The binder covered a broad surface of shikimate kinase from Lactobacillales, running from a glycine-rich loop and its charged surroundings to a partly hydrophobic helical patch on one side and an arginine-rich helix and loop on the other. The binder was a 73-residue miniprotein with three helices.

Target sequence: MPIILTGFMGVGKTTVGRTLAEDLAVPFVDMDTYIEEQEGKSISDIFAEGGESLFRQIELGVLKKLLQNPELENAVISTGGGVVETAECRQLLKDQDQVFYMQDVFETSWRRISRHNPAKAQRPLVKVNTRKDMLAKYNRRIPLYLESATHTLDVQQSNAYQTAKTIQRYL

Starting binder sequence: SLEKEYIYQIGDYQELRREAVREGASQEEIDAISAEIFELLDLLYAVNPDIPAFIDYLGDFFERQEDEARRLQ

Backbone model:
Amino acid sequence: MPIILTGFMGVGKTTVGRTLAEDLAVPFVDMDTYIEEQEGKSISDIFAEGGESLFRQIELGVLKKLLQNPELENAVISTGGGVVETAECRQLLKDQDQVFYMQDVFETSWRRISRHNPAKAQRPLVKVNTRKDMLAKYNRRIPLYLESATHTLDVQQSNAYQTAKTIQRYL
Amino acid sequence: SLEKEYIYQIGDYQELRREAVREGASQEEIDAISAEIFELLDLLYAVNPDIPAFIDYLGDFFERQEDEARRLQ
């Protein structure tokens, strides 16, 4: 079965996933990149055409394809932060035996997105509302990540190398 | 619609950012592209306050960009 990483956006899933795949000499798949390959268009275009509803439908179909692909039987798969929003995606994840929830504090995710936003380009009222909405989403998703995971890892004080080594101890 | 226009433009700047990182562009050039993305997000939030779903994708996009820049592959 593949090794699947879940967690809130920007928590480090790609970095940990790539590091782990290199250590194990197995394929690495980033699910959002795979979606774009399969659809022949960007996720932004998908959102523009049909919004979140269309994206979640495509995301579910891609998760099914990845889990059924024999070439990816031993792969490391990093998932999008919102994969747990879809009930059927959660059930697919529960049926796996190597799902690692990378749990960190909200501030880790907020800092990652915010450090790419130059202060002069920010509007204070929109920034405050965006943070509030992201925090509410973070809190709401915690039980969804927990229910979908085989293992929950507190990564708050760990770098990608340390987290990858920790995952390997469960394999 | 105006929402769709903003989302398409974010996608265009994301592709420019991917190319800039891949080619080893300066941090100043990469930051300028990021500033355009965030300006469009502000406009998008003003017309659709339910933008948080799209921000998930962008948060993971920035992480992937950081990882690629670090590895230069």
């Amino acid at each position: 079965m593949p090794i699947i990483l879940t967690g809130f956006m920007g928590v480090g899933k790609t970095t940990v996933g790539r590091t782990l795949a290199e250590d194990l000499a197995v394929p690495f798949v980033d699910m959002d990149t795979y979606i774009e390959e399969q659809e022949g268009k960007s996720i932004s275009d998908i959102f523009a055409e049909g919004g979140e509803s269309l994206f979640r439908q495509i995301e579910l179909g891609v998760l099914k394809k990845l889990l059924q692909n024999p070439e990816l039987e031993n792969a490391v798969i990093s998932t999008g932060g919102g994969v747990v929003e879809t009930a059927e995606c959660r059930q697919l994840l529960k049926d796996q035996d190597q799902v690692f929830y990378m749990q960190d504090v909200f501030e880790t995710s907020w800092r990652r997105i915010s450090r790419h936003n130059p202060a002069k380009a920010q509007r204070p009222l929109v920034k405050v509302n965006t943070r509030k909405d992201m925090l509410a989403k973070y809190n709401r998703r915690i039980p969804l990540y927990l229910e979908s995971a085989t293992h929950t890892l507190d990564v708050q004080q760990s770098n990608a190398y340390q987290t990858a080594k920790t995952i390997q101890r469960y394999l | 619609s105006l929402e769709k226009e903003y989302i398409y433009q974010i996608g265009d700047y994301q592709e420019l950012r991917r190319e800039a990182v891949r080619e080893g562009a300066s941090q100043e050039e990469i930051d300028a592209i990021s500033a355009e993305i965030f300006e469009l997000l502000d406009l998008l939030y003003a017309v659709n306050p339910d933008i948080p779903a799209f921000i998930d994708y962008l948060g993971d996009f920035f992480e992937r960009q950081e990882d690629e820049a670090r590895r230069l592959q």

All structures and binding outcomes here were predicted by computer, and none was measured in an assay. Each mutant was made from and compared with the reference, meaning the best design up to that point. Substitutions are always in the binder, and the enzyme's residues are marked as the target's.

## Mutant 1: F54S

F54, in the binder's third helix, lay against target S44 and F47. With serine there, predicted affinity was far lower, and the model could not place the binder reliably. Serine is small and polar, so it probably left bare the surface that the ring had covered.

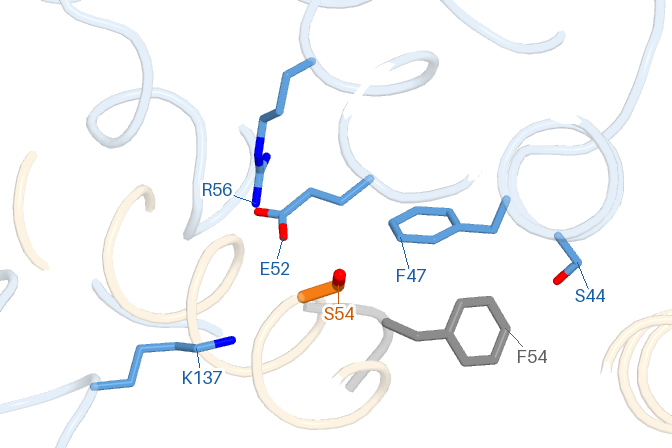
F54S laid onto the reference pose near target S44 and F47, with the old side chain gray, the new one orange and target residues blue. The close-ups each come from a single predicted structure, whose polar contacts are dashed; the text follows the consensus of the predictions, so the two can differ.

## Mutant 2: A35R/D60Y

A35, in the second helix, touched target P118. D60, in the third, rested on target M9, hydrogen-bonded to the backbone of target G10 and G81, and formed a salt bridge with target K13, though it sat near the like-charged target D32.

The mutant underperformed badly in silico, and no dependable complex emerged. Tyrosine cannot reproduce a carboxylate's interactions with lysine and backbone amides, but arginine may also have crowded the proline, so the blame could not be divided.

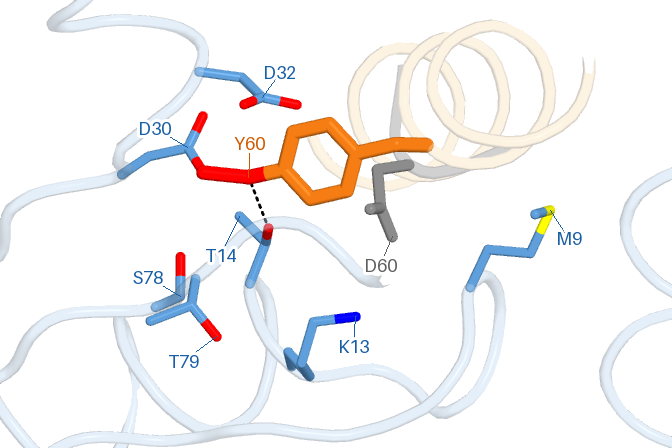
D60Y with target M9, K13, T14, D30 and D32.

## Mutant 3: D42N/F62Y

Binder D42 lay against target R123 and V126, and F62 against target I113 and H116. By the model, this mutant was less likely to bind. Y62 kept the same partners, whereas N42 only grazed target R123 and L125. Removing a negative charge beside an arginine may have been costly, although the added hydroxyl on Y62 could also have mattered.

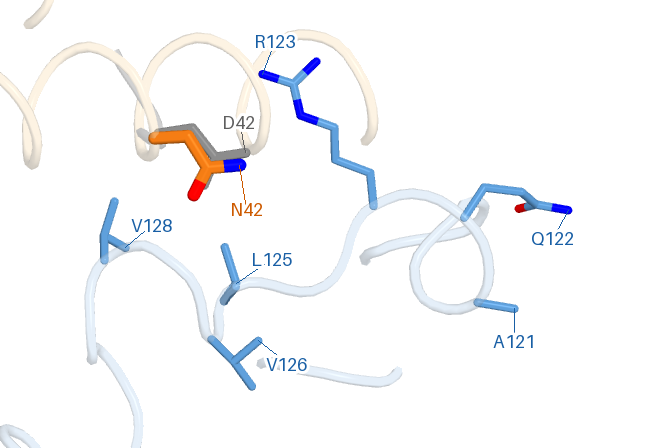
D42N with target Q122, R123, L125 and V126.

## Mutant 4: Y8R/D56E

Y8, in the first helix, touched target D45 and A48, while D56 formed salt bridges with target R56, K137 and R141. The pair outperformed the reference in silico and was carried forward.

R8 made only faint contact. E56 kept the bridge to target R141, lost the others, and now lay against target M9 and G81 with a hydrogen bond to the backbone of target G82. Glutamate's extra methylene plausibly let it reach these loops, though neither substitution was tested alone.

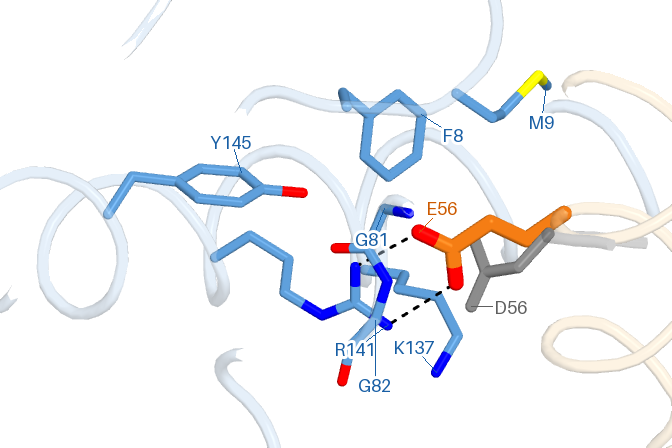
D56E with target M9, G81, G82, K137 and R141.

## Mutant 5: F54Y/Y57R

F54 sat against target S44 and F47, and Y57 touched target I43 while hydrogen-bonding to target E36. Predicted affinity fell sharply.

Y54 retained its partners and added a hydrogen bond to target S44. R57 exchanged the bond to target E36 for a salt bridge with target D32, but came close to the positive target R56. That repulsion, or the cost of burying new polar groups, may have outweighed the added bonds.

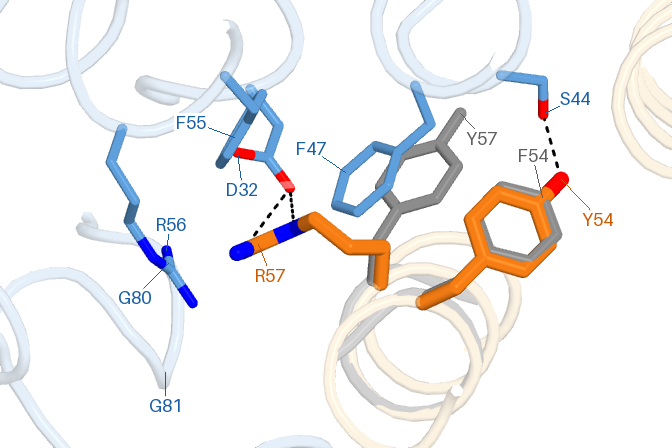
F54Y/Y57R with target D32, S44, F47, F55 and R56.

## Mutant 6: P49A/L58K

P49, in a binder loop, just brushed target D133, and L58 similarly brushed target I113. The model rated this mutant far less likely to bind and found no convincing placement for it. Such light contacts do not explain the loss. Removing a loop proline or putting a charge in place of a hydrophobic leucine may have disturbed the binder's own fold.

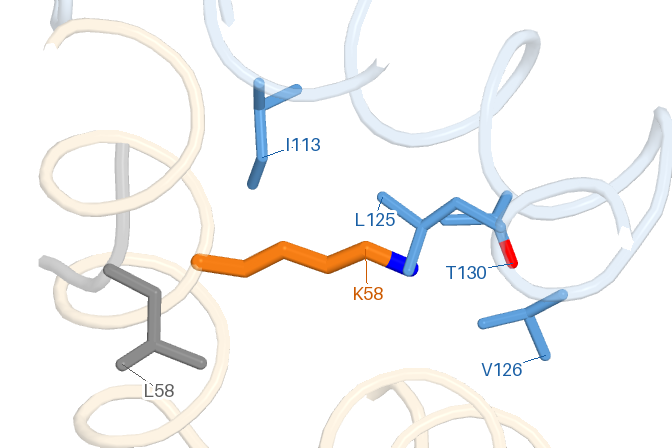
L58K laid onto the reference pose near target I113, L125, V126 and T130.

## Mutant 7: G11S/R17Y

Both positions lay in the first helix, where G11 scarcely reached target S44 and R17 hydrogen-bonded to target H116. Predicted affinity was higher, and this mutant became the reference.

S11 formed hydrogen bonds with target S42 and D45, and Y17 preserved the bond to target H116. A small hydroxyl seems well suited to that polar spot, but shedding a positive charge near the arginine-rich helix could have helped too.

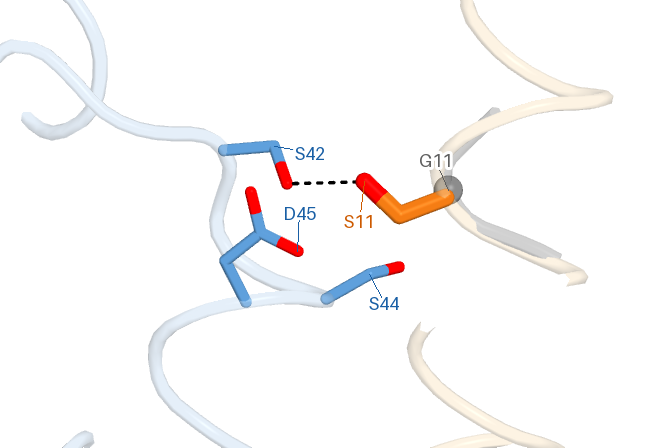
G11S with target S42, S44 and D45.

## Mutant 8: K4R/R71G

Near opposite ends of the binder, K4 touched target A48 and R71 lay against target R18 despite their like charges. This mutant underperformed in silico.

R4 added a hydrogen bond to the backbone of target A48, while G71 had no lasting contact. Glycine removed a repulsion, but it also gave up a contact and tends to weaken helices, which may have been the greater cost.

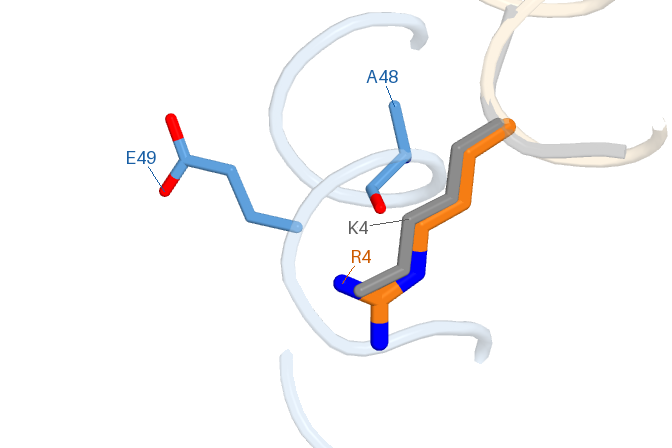
K4R with target A48 and E49.

## Mutant 9: I55V/E56R

I55 rested on target M134, and E56 lay along the target's loops, paired with target R141. Together the substitutions gave a much lower predicted affinity.

The shorter V55 made only glancing contact with target M9 and M134. R56 found a salt bridge with target E52 but sat close to target R56 and R141. Reversing the charge between these arginines was the likelier problem, with looser hydrophobic contact possibly adding to it.

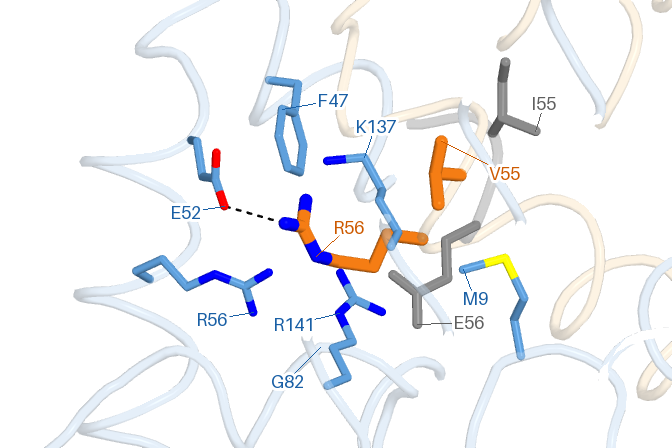
I55V/E56R with target M9, E52, R56 and R141.

## Mutant 10: I55L/E56D

Here I55, against target M134, and E56, touching target M9, G81, G82 and R141, were replaced by close chemical relatives. The mutant was less likely to bind, by the model.

L55 still met target M134. D56 bridged to target R56 and R141 but lost the loop contacts. This suggested that reach mattered as well as charge, although leucine's different shape may have contributed.

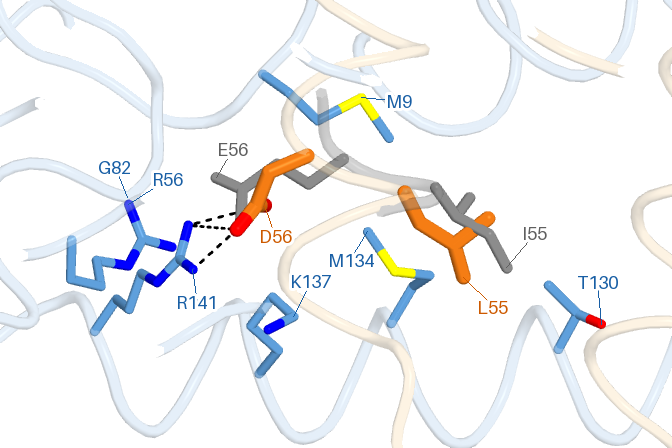
I55L/E56D with target M9, R56, G82, M134 and R141.

## Mutant 11: V21I

V21, in the first helix, had no persistent contact with the target. Predicted affinity was essentially unchanged, and the reference stayed. I21 also made no lasting contact, so its extra methyl group probably had nothing to offer the interface.

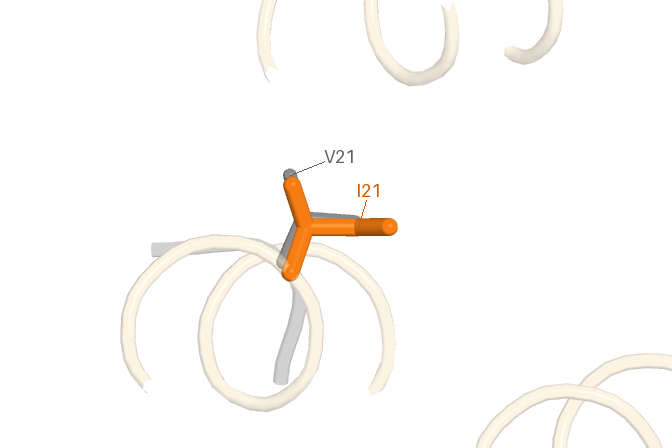
V21I, with no target residue near enough to be drawn.

## Mutant 12: Q14E/E56D

Binder Q14 hydrogen-bonded to target S44, and E56 spanned the gap between target R141 and the loops. In silico, the reference outperformed this mutant.

E14 kept its hydrogen bond, while D56 held only its bridge to target R141. Shortening position 56 had again coincided with a loss, though the new charge on E14 could not be ruled out.

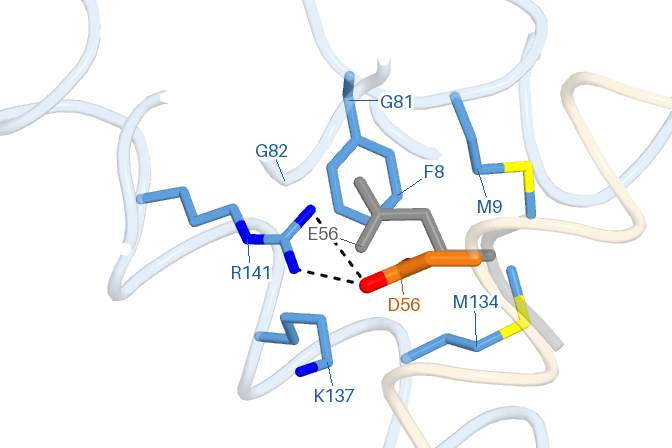
E56D with target F8, M9, G81, G82 and R141.

## Mutant 13: I7Y

In the reference, I7 touched target S44, F47 and A48. Tyrosine made the binder more likely to bind, by the model, and was carried forward.

Y7 lay against target F47 and A48, while binder A53 lost contact with target F47 and D60 regained a backbone hydrogen bond to target G10. The gain belonged to this lone substitution, perhaps because a broad ring covered the hydrophobic patch better than isoleucine had.

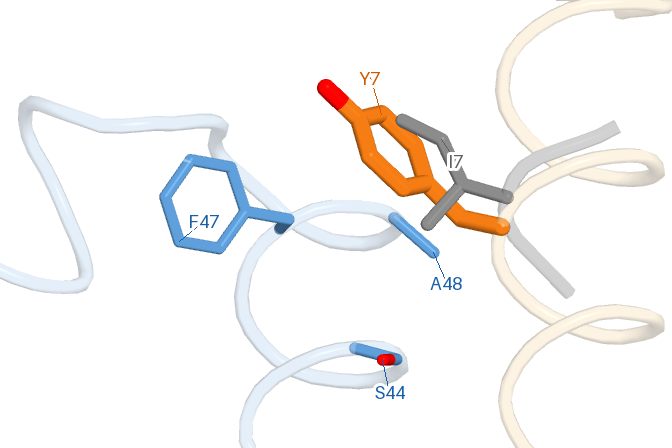
I7Y with target S44, F47 and A48.

## Mutant 14: E56D/G59R

E56 now touched target F8, M9 and G81 and bridged to target R141, while G59 lay just within reach of target M9 and I113. The mutant underperformed by a wide margin in silico.

D56 bridged to target K137 and R141 but lacked the contacts with target F8 and G81. R59 pressed against target M9 and I113, and binder Y17, D60 and F62 each lost an interaction. The loss exceeded those of the other E56D mutants, hinting that arginine was too bulky for glycine's space.

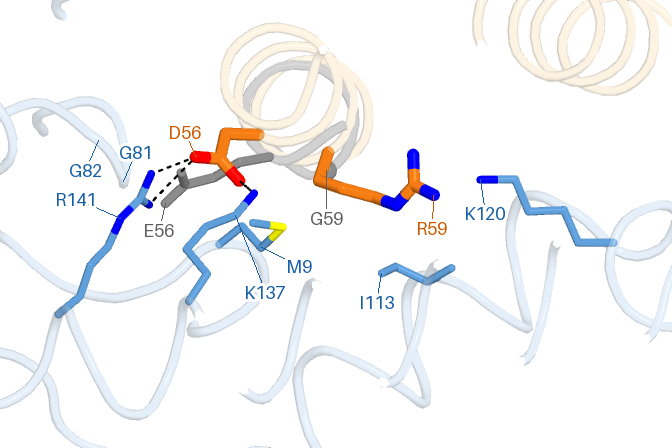
E56D/G59R with target M9, G81, I113, K137 and R141.

## Mutant 15: K4R/R64Q

K4 touched target A48, and R64 lay against target T14 and formed salt bridges with target D30 and D32. The mutant performed about as well as the reference in silico and was not adopted.

R4 kept its contact, and Q64 hydrogen-bonded to target D30. The salt bridges thus appeared dispensable, unless the substitutions offset each other. The apparent tolerance of K4R also pointed to R71G as the likelier liability in mutant 8.

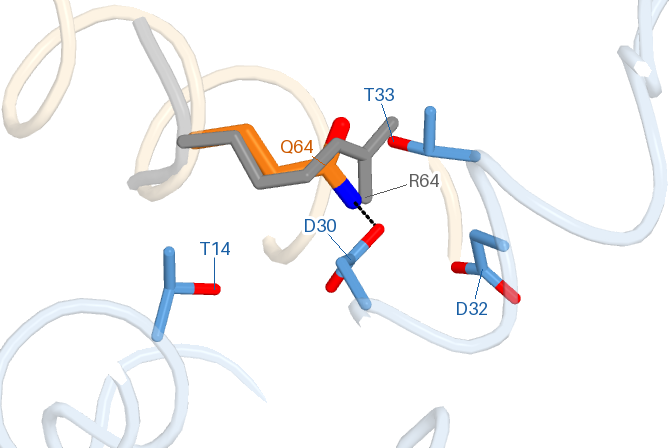
R64Q with target T14, D30, D32 and T33.

## Mutant 16: D67E

D67 touched target T14, hydrogen-bonded to target T15 and formed a salt bridge with target R18. Predicted affinity hardly moved, so the reference stood. E67 kept the threonine contacts and lay against target R18 without the bridge, suggesting that this site accepted either length of acid.

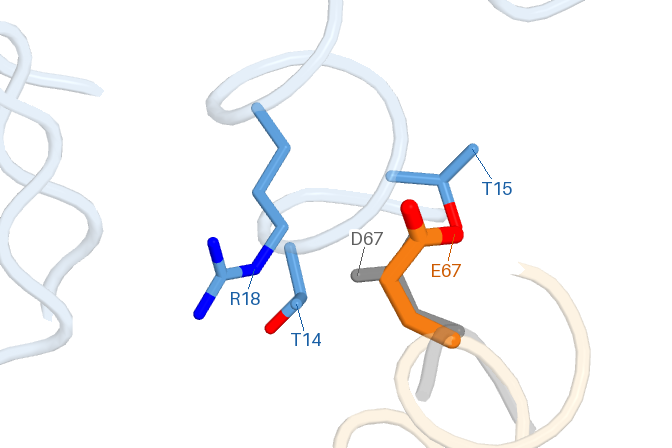
D67E with target T14, T15 and R18.

## What the target favors

The best design was mutant 13, carrying I7Y/Y8R/G11S/R17Y/D56E. Its predicted affinity was far higher than that of the starting binder, and its interface was modelled with confidence.

Final binder sequence: SLEKEYYRQISDYQELYREAVREGASQEEIDAISAEIFELLDLLYAVNPDIPAFIEYLGDFFERQEDEARRLQ

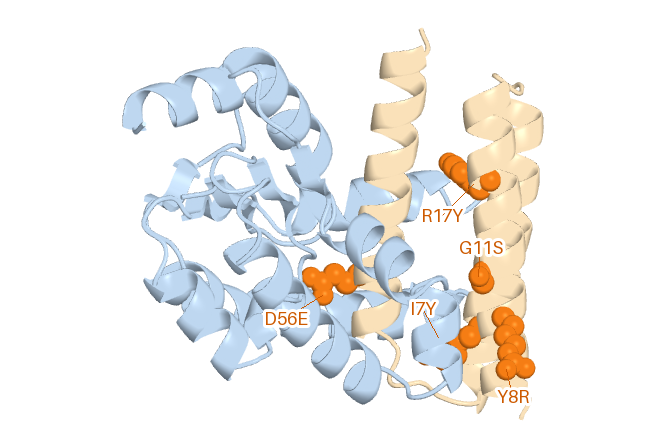
The final complex, with the target pale blue, the binder pale orange and side chains that differ from the start as orange spheres.

The predictions favored aromatic cover around target F47, with tyrosine at binder position 7 and phenylalanine at 54. They also favored acids facing the target's glycine-rich loops: E56, long enough to reach them while pairing with target R141, and D60 beside target K13. E63 bonded to the backbone of target G10 and G12 through T14 in the final model, but was never varied.

Around this center, the favored design had serine at 11 for target S42 and D45, tyrosine at 17 for target H116, aspartate at 42 for target R123, and I55, Y57 and F62 against target M134, I43 and I113, respectively. Support for these came from paired substitutions and was less certain. Positions 4, 21, 64 and 67 tolerated the replacements tried.

The predictions argued most directly against serine at 54. With the caution due to paired changes, they also disfavored a shorter acid at 56, positive charge at 56, 57 or 58, bulk at 59 or 60, and glycine at 71.